# Minibinder mutations at the interface with a Rieske domain-containing protein

The target was a Rieske domain-containing protein from Hyphomicrobiaceae.

Target sequence: MGLDDNETAENWTVVATVPDVPINGLQEVHFGRHVILLVNFENEIRAFQGLCPHQLARLGEGMLVDDMIQCPRHLARFSLADGSCSGGWQLAPLRRYEVQIEDGNILLKDPLVALE

Starting binder sequence: QPYESYFAYVTIIDKNGKETNYLVELEDGVVTAELLDEYAEPIEERDLSESEKKVLRKILRLNRGKPPLVILLHLNEKGEIEEVELDGGFPLNQ

Computed backbone of the complex, before any changes:
């Protein structure tokens, strides 16, 4: 059964389930060639680019420090609110991606489009 | 069965510590690389050195069952690869 709903032309792909993402934690997922970081903070799932701009460190190997993602390589921190960098580093903000939750599944838009 | 291709995100760190990020693909023995911007998005094709391509071919072929996602190549003063790191296994204090 294909998508026969004339109200939407967008495709959404399941990339994980909500339990796959630790409460107040991080989970790396792969979406095609994109490395995506899923974050569960205060029971809200958010999605970001999963590679730190510096040396492409895998942010999923880092940690949450309050409402910030901390890169495991150089301890740069990125806000969950807007992806902006802090902690003494001048790095580009992390790209953010729209997430939908459906029946305990975490979905990303296919093809992937960054939020502003 | 179609041909196989492999890709990895590669950082090349030269003798001066300059870092350049690439998306690298191996297809049927051919290595291609695209320079990445700060969002890890490809901008344009770039030529890697023959030694860099040779090392990348070896890494990707030897790891077909479990290909690395991230590769760091450290160059010495002669421009030769002196250290390879796979899948972000470096500690935070590099």
């Amino acid at each position: 059964m294909g998508l026969d709903d004339n109200e939407t032309a967008e495709n959404w792909t399941v990339v994980a389930t909500v339990p796959d993402v630790p409460i107040n934690g991080l989970q790396e997922v792969h979406f095609g060639r994109h490395v995506i970081l899923l974050v569960n903070f205060e029971n809200e799932i958010r999605a970001f680019q999963g590679l730190c701009p510096h040396q492409l460190a895998r942010l999923g190997e880092g940690m949450l420090v309050d409402d910030m993602i901390q890169c495991p390589r150089h301890l740069a921190r990125f806000s969950l609110a807007d992806g902006s960098c802090s902690g003494g580093w001048q790095l580009a903000p992390l790209r953010r991606y729209e997430v939908q939750i459906e029946d305990g599944n975490i979905l990303l838009k296919d093809p992937l489009v960054a939020l502003e | 069965q179609p041909y196989e291709s492999y890709f990895a995100y590669v950082t090349i760190i030269d003798k001066n510590g300059k870092e350049t990020n690439y998306l690298v693909e191996l297809e049927d023995g051919v290595v291609t690389a695209e320079l990445l911007d700060e969002y890890a998005e490809p901008i344009e094709e770039r030529d890697l050195s023959e030694s860099e391509k040779k090392v990348l071919r070896k890494i990707l072929r030897l790891n077909r069952g479990k290909p690395p996602l991230v590769i760091l190549l450290h160059l010495n003063e002669k421009g030769e690869i002196e250290e390879v790191e796979l899948d972000g296994g470096f500690p935070l204090n590099q």

All structures and changes in binding described here were predicted by computation, not measured.

## Binder position 41 and the N terminus

The first variant carried E41→Q, in a binder loop where the glutamate lay against target R95 and formed a salt bridge with it. When this mutation was introduced, the predicted complex was about as tight as that of the parent, the best design so far. Q41 still touched R95 without the charge pairing, which suggested that this salt bridge added little. E41 stayed.

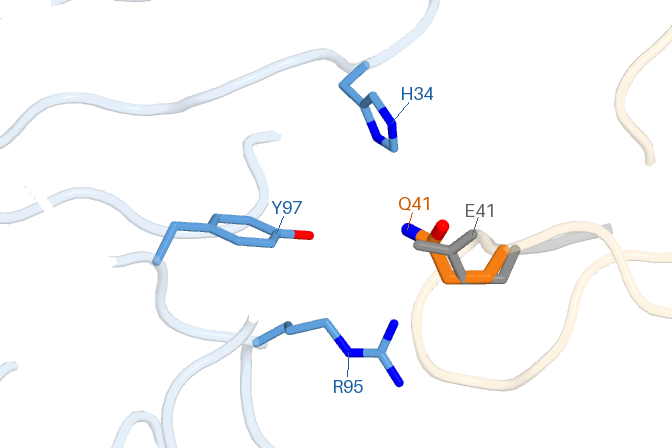
E41→Q near target H34, R95 and Y97, with the old side chain in gray, the new one in orange and target residues in blue. Only one of the repeated predictions is pictured each time, with dashes for its possible hydrogen bonds; the description keeps to bonds found in a majority of the models.

Y3→L changed a loop residue near the binder's N terminus that had no consistent contact with the target. The variant behaved in the predictions as a binder equivalent to the parent. L3 made no lasting contact either, and the loss of a hydrogen bond between binder E19 and target H54 had no evident cost. The mutation was not kept.

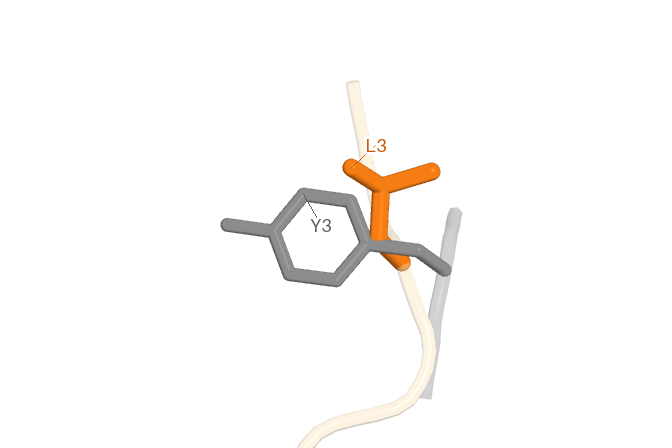
Y3→L, with no target residue close enough to be drawn.

## The strands facing target Q55 and L56

T11→A shortened a residue in the binder's first strand that rested on target Q55. The mutation rendered the binder more potent in the predictions, and this variant became the parent. A11 touched target L56 instead, while binder I13 came against Q55. Binder E19 exchanged its hydrogen bonds to the H54 and Q55 side chains for one to the Q55 backbone, and binder Y9 lost contact with L56. A smaller side chain probably let the strands settle more closely against this target loop.

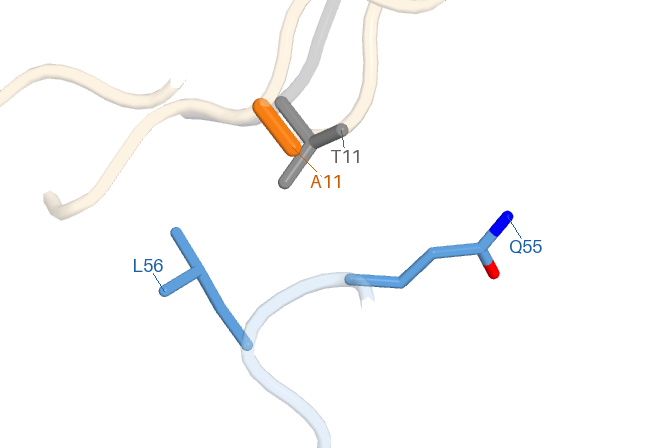
T11→A beside target Q55 and L56.

E19→K reversed the charge of the second-strand residue that now touched target Q55 and bonded to its backbone. With lysine there, the modelled complex was weaker, so E19 was retained. K19 lay along target H54 and Q55 but made no hydrogen bond, and binder I13 came away from Q55. Losing the polar link to the target backbone was a likely cause.

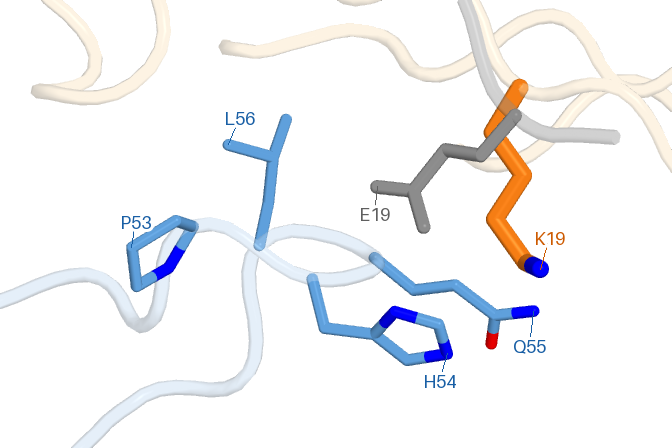
E19→K beside target P53, H54, Q55 and L56.

Further along the same strand, N21→W replaced an asparagine that sat against target L56. The variant was predicted to be a severely compromised binder and was dropped. It could not be placed reliably on the target, so its contacts could not explain the result. The tryptophan ring may simply have been too large for the space.

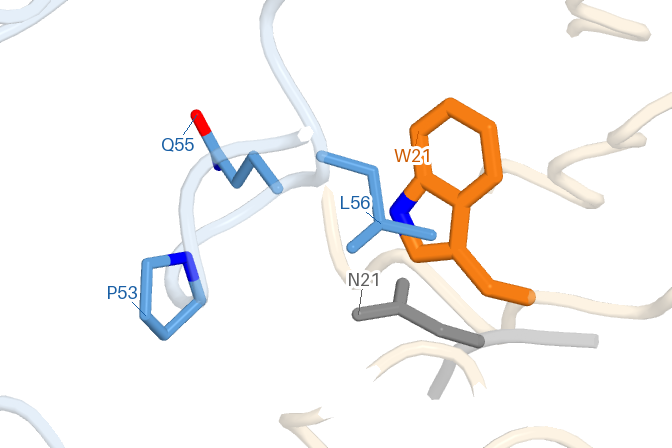
N21→W near target P53, Q55 and L56.

## The loops at binder positions 67, 40 and 41

P67→R changed a binder loop residue that did not regularly reach the target. It increased the binder's predicted potency and was carried forward. R67 extended along target H30 and R58 and formed a salt bridge with E61, in a target helix. The added packing and charge pairing apparently outweighed the repulsion expected from the nearby positive charge of R58.

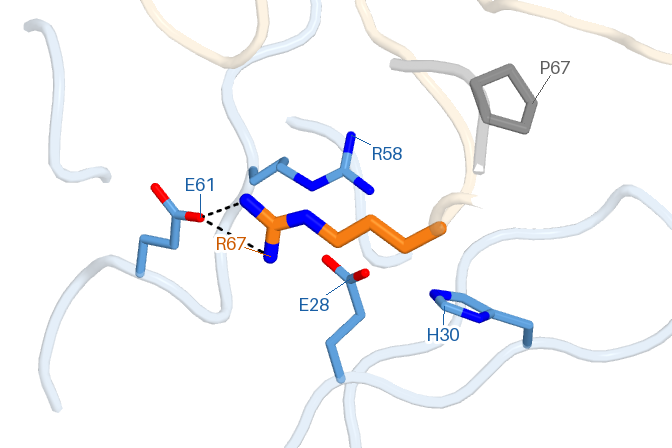
P67→R near target E28, H30, R58 and E61, with the old binder laid onto the new pose.

R67→Y put an aromatic ring in place of the arginine that touched target H30 and R58 and paired with E61. When it was introduced, the computed complex was weaker, and the parent stood. Y67 kept only the H30 contact. Removing the like charge beside R58 did not seem to make up for losing the salt bridge and part of the packing.

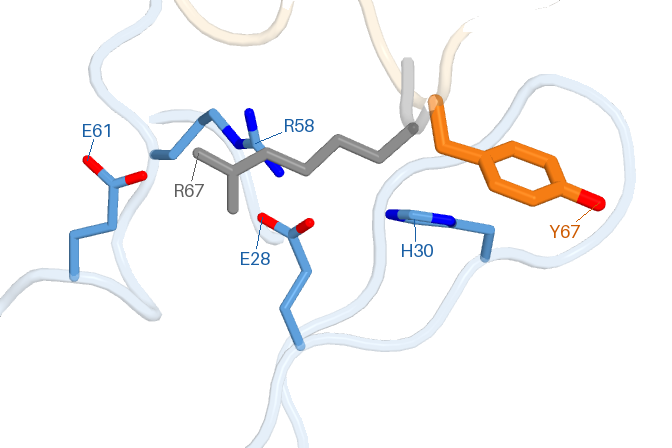
R67→Y near target E28, H30, R58 and E61.

E41→D shortened the loop glutamate, which in this parent formed a hydrogen bond with target Y97. The variant behaved much like the parent in predicted binding and was not adopted. D41 made a salt bridge with target R95 instead. Together with the glutamine variant, this suggested that position 41 accepted several polar side chains and depended on no single partner.

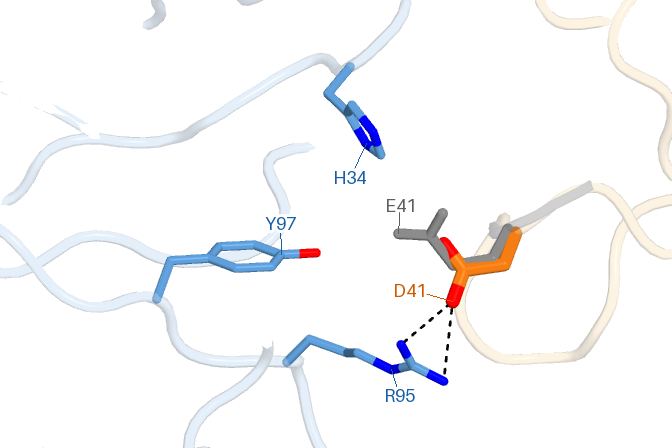
E41→D near target H34, R95 and Y97.

R67→H again replaced the arginine that spanned target H30, R58 and E61. It rendered the binder less potent in the predictions, so R67 remained. H67 had no persistent contact with the target, and the neighboring binder P68 lost both its contact with target V35 and its backbone hydrogen bond to R58. Shorter and mostly uncharged, histidine probably could not hold this loop in place as arginine did.

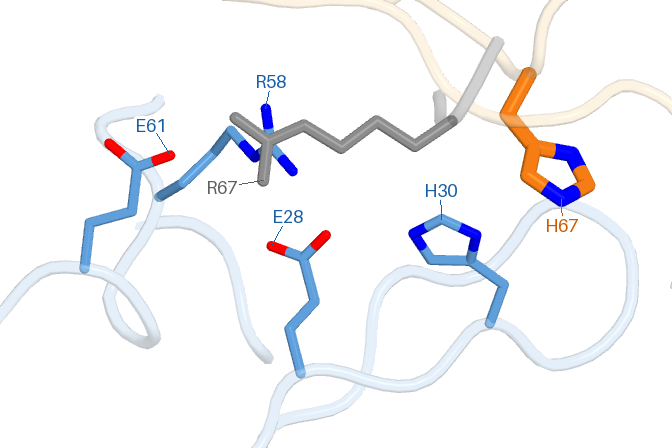
R67→H near target E28, H30, R58 and E61.

A40→M lengthened a binder loop residue that had no stable contact with the target. With methionine present, the predicted complex was tighter, and the variant became the new parent. M40 reached target Q49 and L56. Its flexible, nonpolar side chain likely filled space beside the leucine that alanine had left empty.

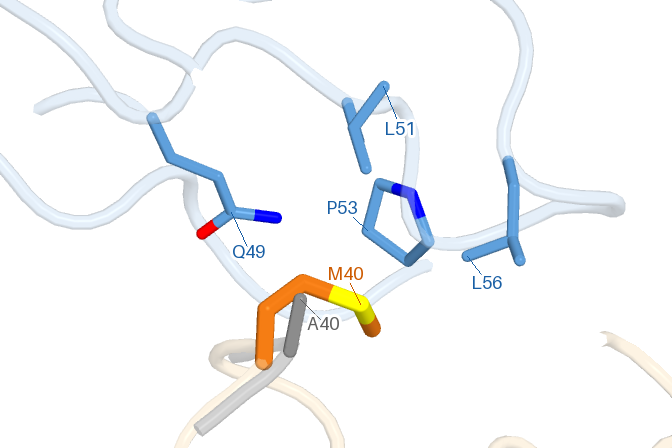
A40→M near target Q49, L51, P53 and L56.

## The face between target R33 and the P53–L56 loop

A11→W placed a large ring in the first strand, where the binder's alanine touched target L56. The variant behaved as a greatly compromised binder in the predictions and was discarded. W11 touched both target Q55 and L56, but binder I13 lost Q55 and binder E19 lost its bond to the Q55 backbone. Around target R33, binder Y9 traded packing for a hydrogen bond, and binder E41 and P42 made new contacts. The bulk probably wedged the strands away from Q55, consistent with alanine having done better than threonine.

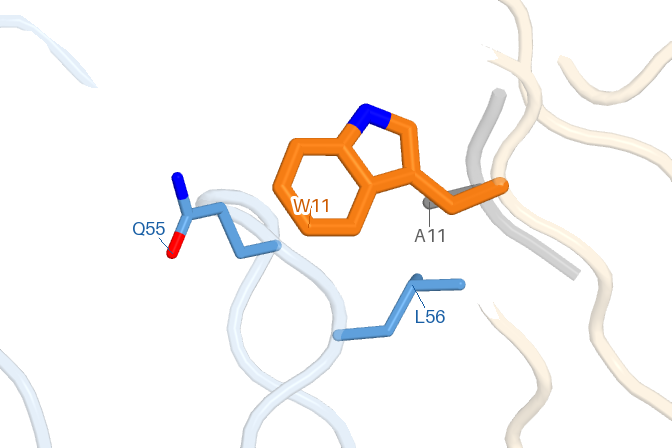
A11→W beside target Q55 and L56.

E19→Y replaced the binder glutamate that lay on target Q55 and bonded to its backbone. The mutation left predicted potency about the same, and E19 was kept. Y19 rested on target H54 and Q55 and formed a hydrogen bond to the P53 backbone, as did binder N21. Elsewhere, binder Y9 gained a hydrogen bond to target R33 and A11 reached Q55, while binder L23 and E25 lost R33 and Y9 lost V35. A negative charge thus seemed unnecessary at position 19, perhaps because tyrosine supplied a backbone bond of its own.

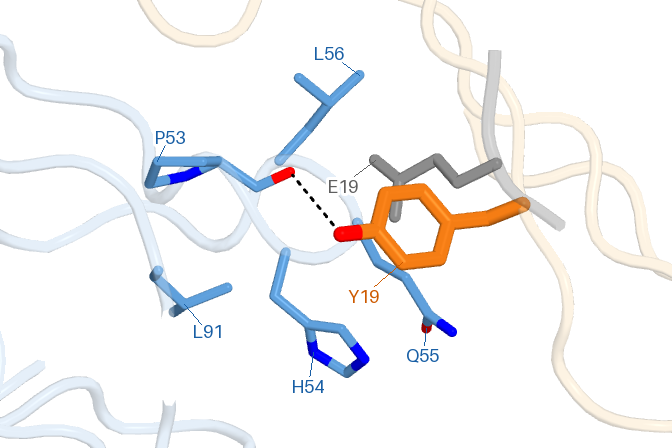
E19→Y near target P53, H54, Q55, L56 and L91.

M40→E put a charge in place of the binder methionine that touched target Q49 and L56. When it was introduced, the modelled complex was weaker, so M40 stayed. E40 still touched L56 but no longer Q49, and it formed no salt bridge. An unpaired carboxylate beside a leucine was probably a poor substitute for a nonpolar chain of similar length.

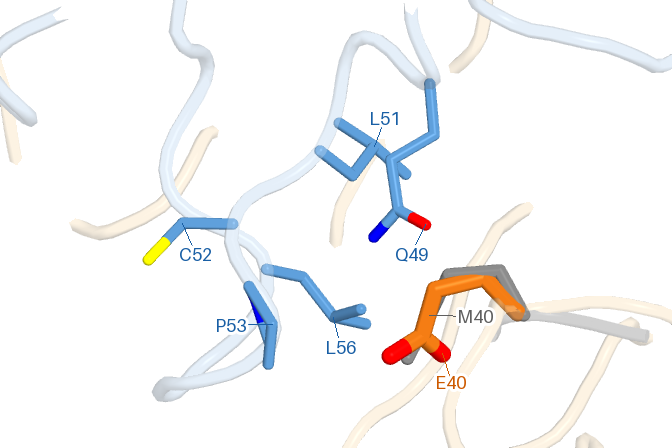
M40→E near target Q49, L51, C52, P53 and L56.

Y9→L changed a first-strand tyrosine that lay against target R33, V35 and L51 and formed a hydrogen bond to the R33 backbone. The variant was predicted to bind far more poorly than the parent and was set aside. Of those contacts, L9 retained only L51. Leucine offered a nonpolar surface but lacked the ring and hydroxyl that appeared to tie these target residues together.

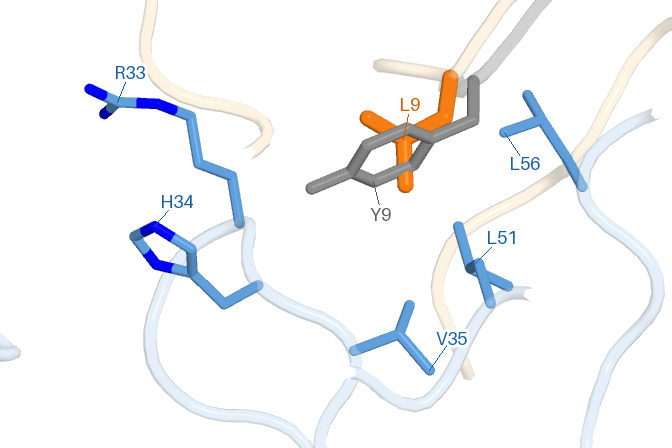
Y9→L near target R33, H34, V35, L51 and L56.

E19→L made a nonpolar residue of the binder glutamate that touched target Q55 and bonded to its backbone. It lowered the binder's predicted potency and was not retained. L19 touched Q55 without a hydrogen bond. Binder E25 and E34 also lost salt bridges with target R33 and M40 lost Q49, although binder E41 and P42 gained contacts with R95 and R33, respectively. At position 19, glutamate and tyrosine bonded to the target backbone while lysine and leucine did not, so that bond seemed to matter more than charge.

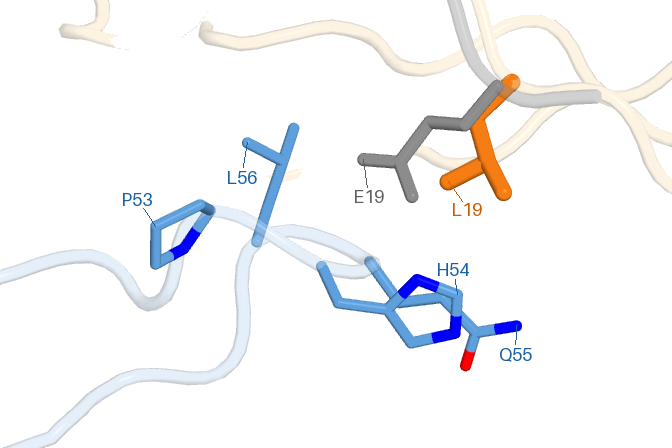
E19→L beside target P53, H54, Q55 and L56.

E38→P changed a binder loop residue that rested on target A92. With proline introduced, the computed complex was tighter, and this variant became the parent. P38 kept the A92 contact, and its backbone accepted a hydrogen bond from target Q49. Binder Y39 also came against A92, and both binder Y9 and the M40 backbone gained hydrogen bonds to target R33. In exchange, Y9 stopped packing against R33 and V35, and binder L23 left R33. Proline restricts backbone motion and may have held the loop in a shape suited to the new bonds.

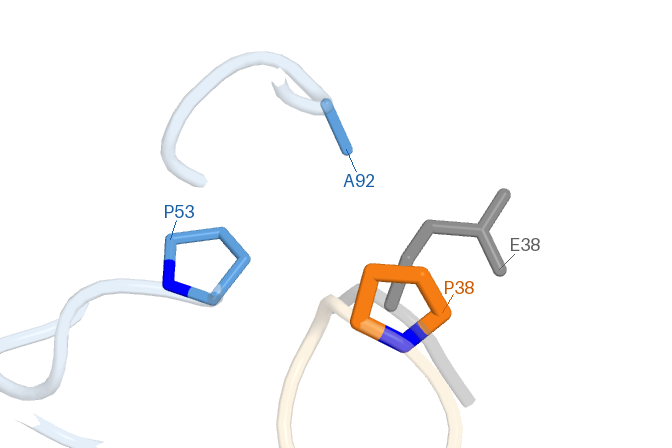
E38→P near target P53 and A92.

Y9→R replaced the binder tyrosine, which now touched target L51 and bonded to both the backbone and the side chain of R33. The mutation rendered the binder much less potent in the predictions, and Y9 was kept. R9 preserved the backbone bond and the L51 contact but not the bond to the R33 side chain. Binder L23 and E34 regained R33, while P38 lost target Q49 and A92 and the M40 backbone lost R33. A positive charge beside R33 may have unsettled this region. Since leucine also fared badly, a backbone bond or a nonpolar contact seemed insufficient without the tyrosine ring.

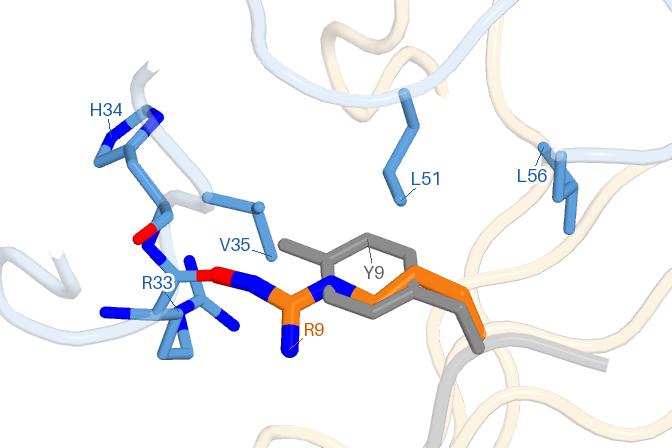
Y9→R near target R33, H34, V35, L51 and L56.

## The complete interface

The best design combined T11→A, E38→P, A40→M and P67→R. It was predicted to bind far better than the starting design, and its interface was modelled with confidence.

Final binder sequence: QPYESYFAYVAIIDKNGKETNYLVELEDGVVTAELLDPYMEPIEERDLSESEKKVLRKILRLNRGKRPLVILLHLNEKGEIEEVELDGGFPLNQ

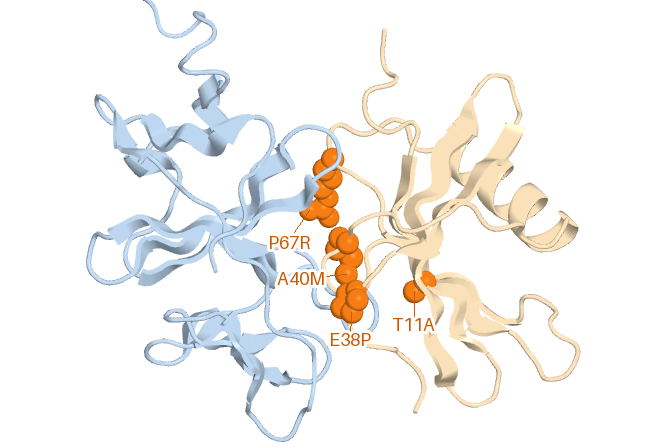
The final complex, with the target in pale blue, the binder in pale orange and the side chains that differ from the start as orange spheres.

On the binder's strands, the predictions favored tyrosine at position 9, bonding to target R33 and touching L51, and a small residue at 11, against target L56. Position 19 did best with a side chain that bonded to the backbone of the target's P53–Q55 stretch, either glutamate or tyrosine. Asparagine suited position 21, although tryptophan was the only alternative tried.

In the binder's loops, they favored proline at 38, beside target Q49 and A92, and a long nonpolar residue at 40, where methionine finally lay against target L51 and L56. At 67 they favored arginine, which reached across target H30 and R58 to pair with E61. Positions 3 and 41 tolerated the mutations tried.

The choices most strongly disfavored by the predictions were tryptophan at binder positions 11 or 21 and leucine or arginine at 9. Lysine or leucine at 19, glutamate at 40, and tyrosine or histidine at 67 were also predicted to weaken binding.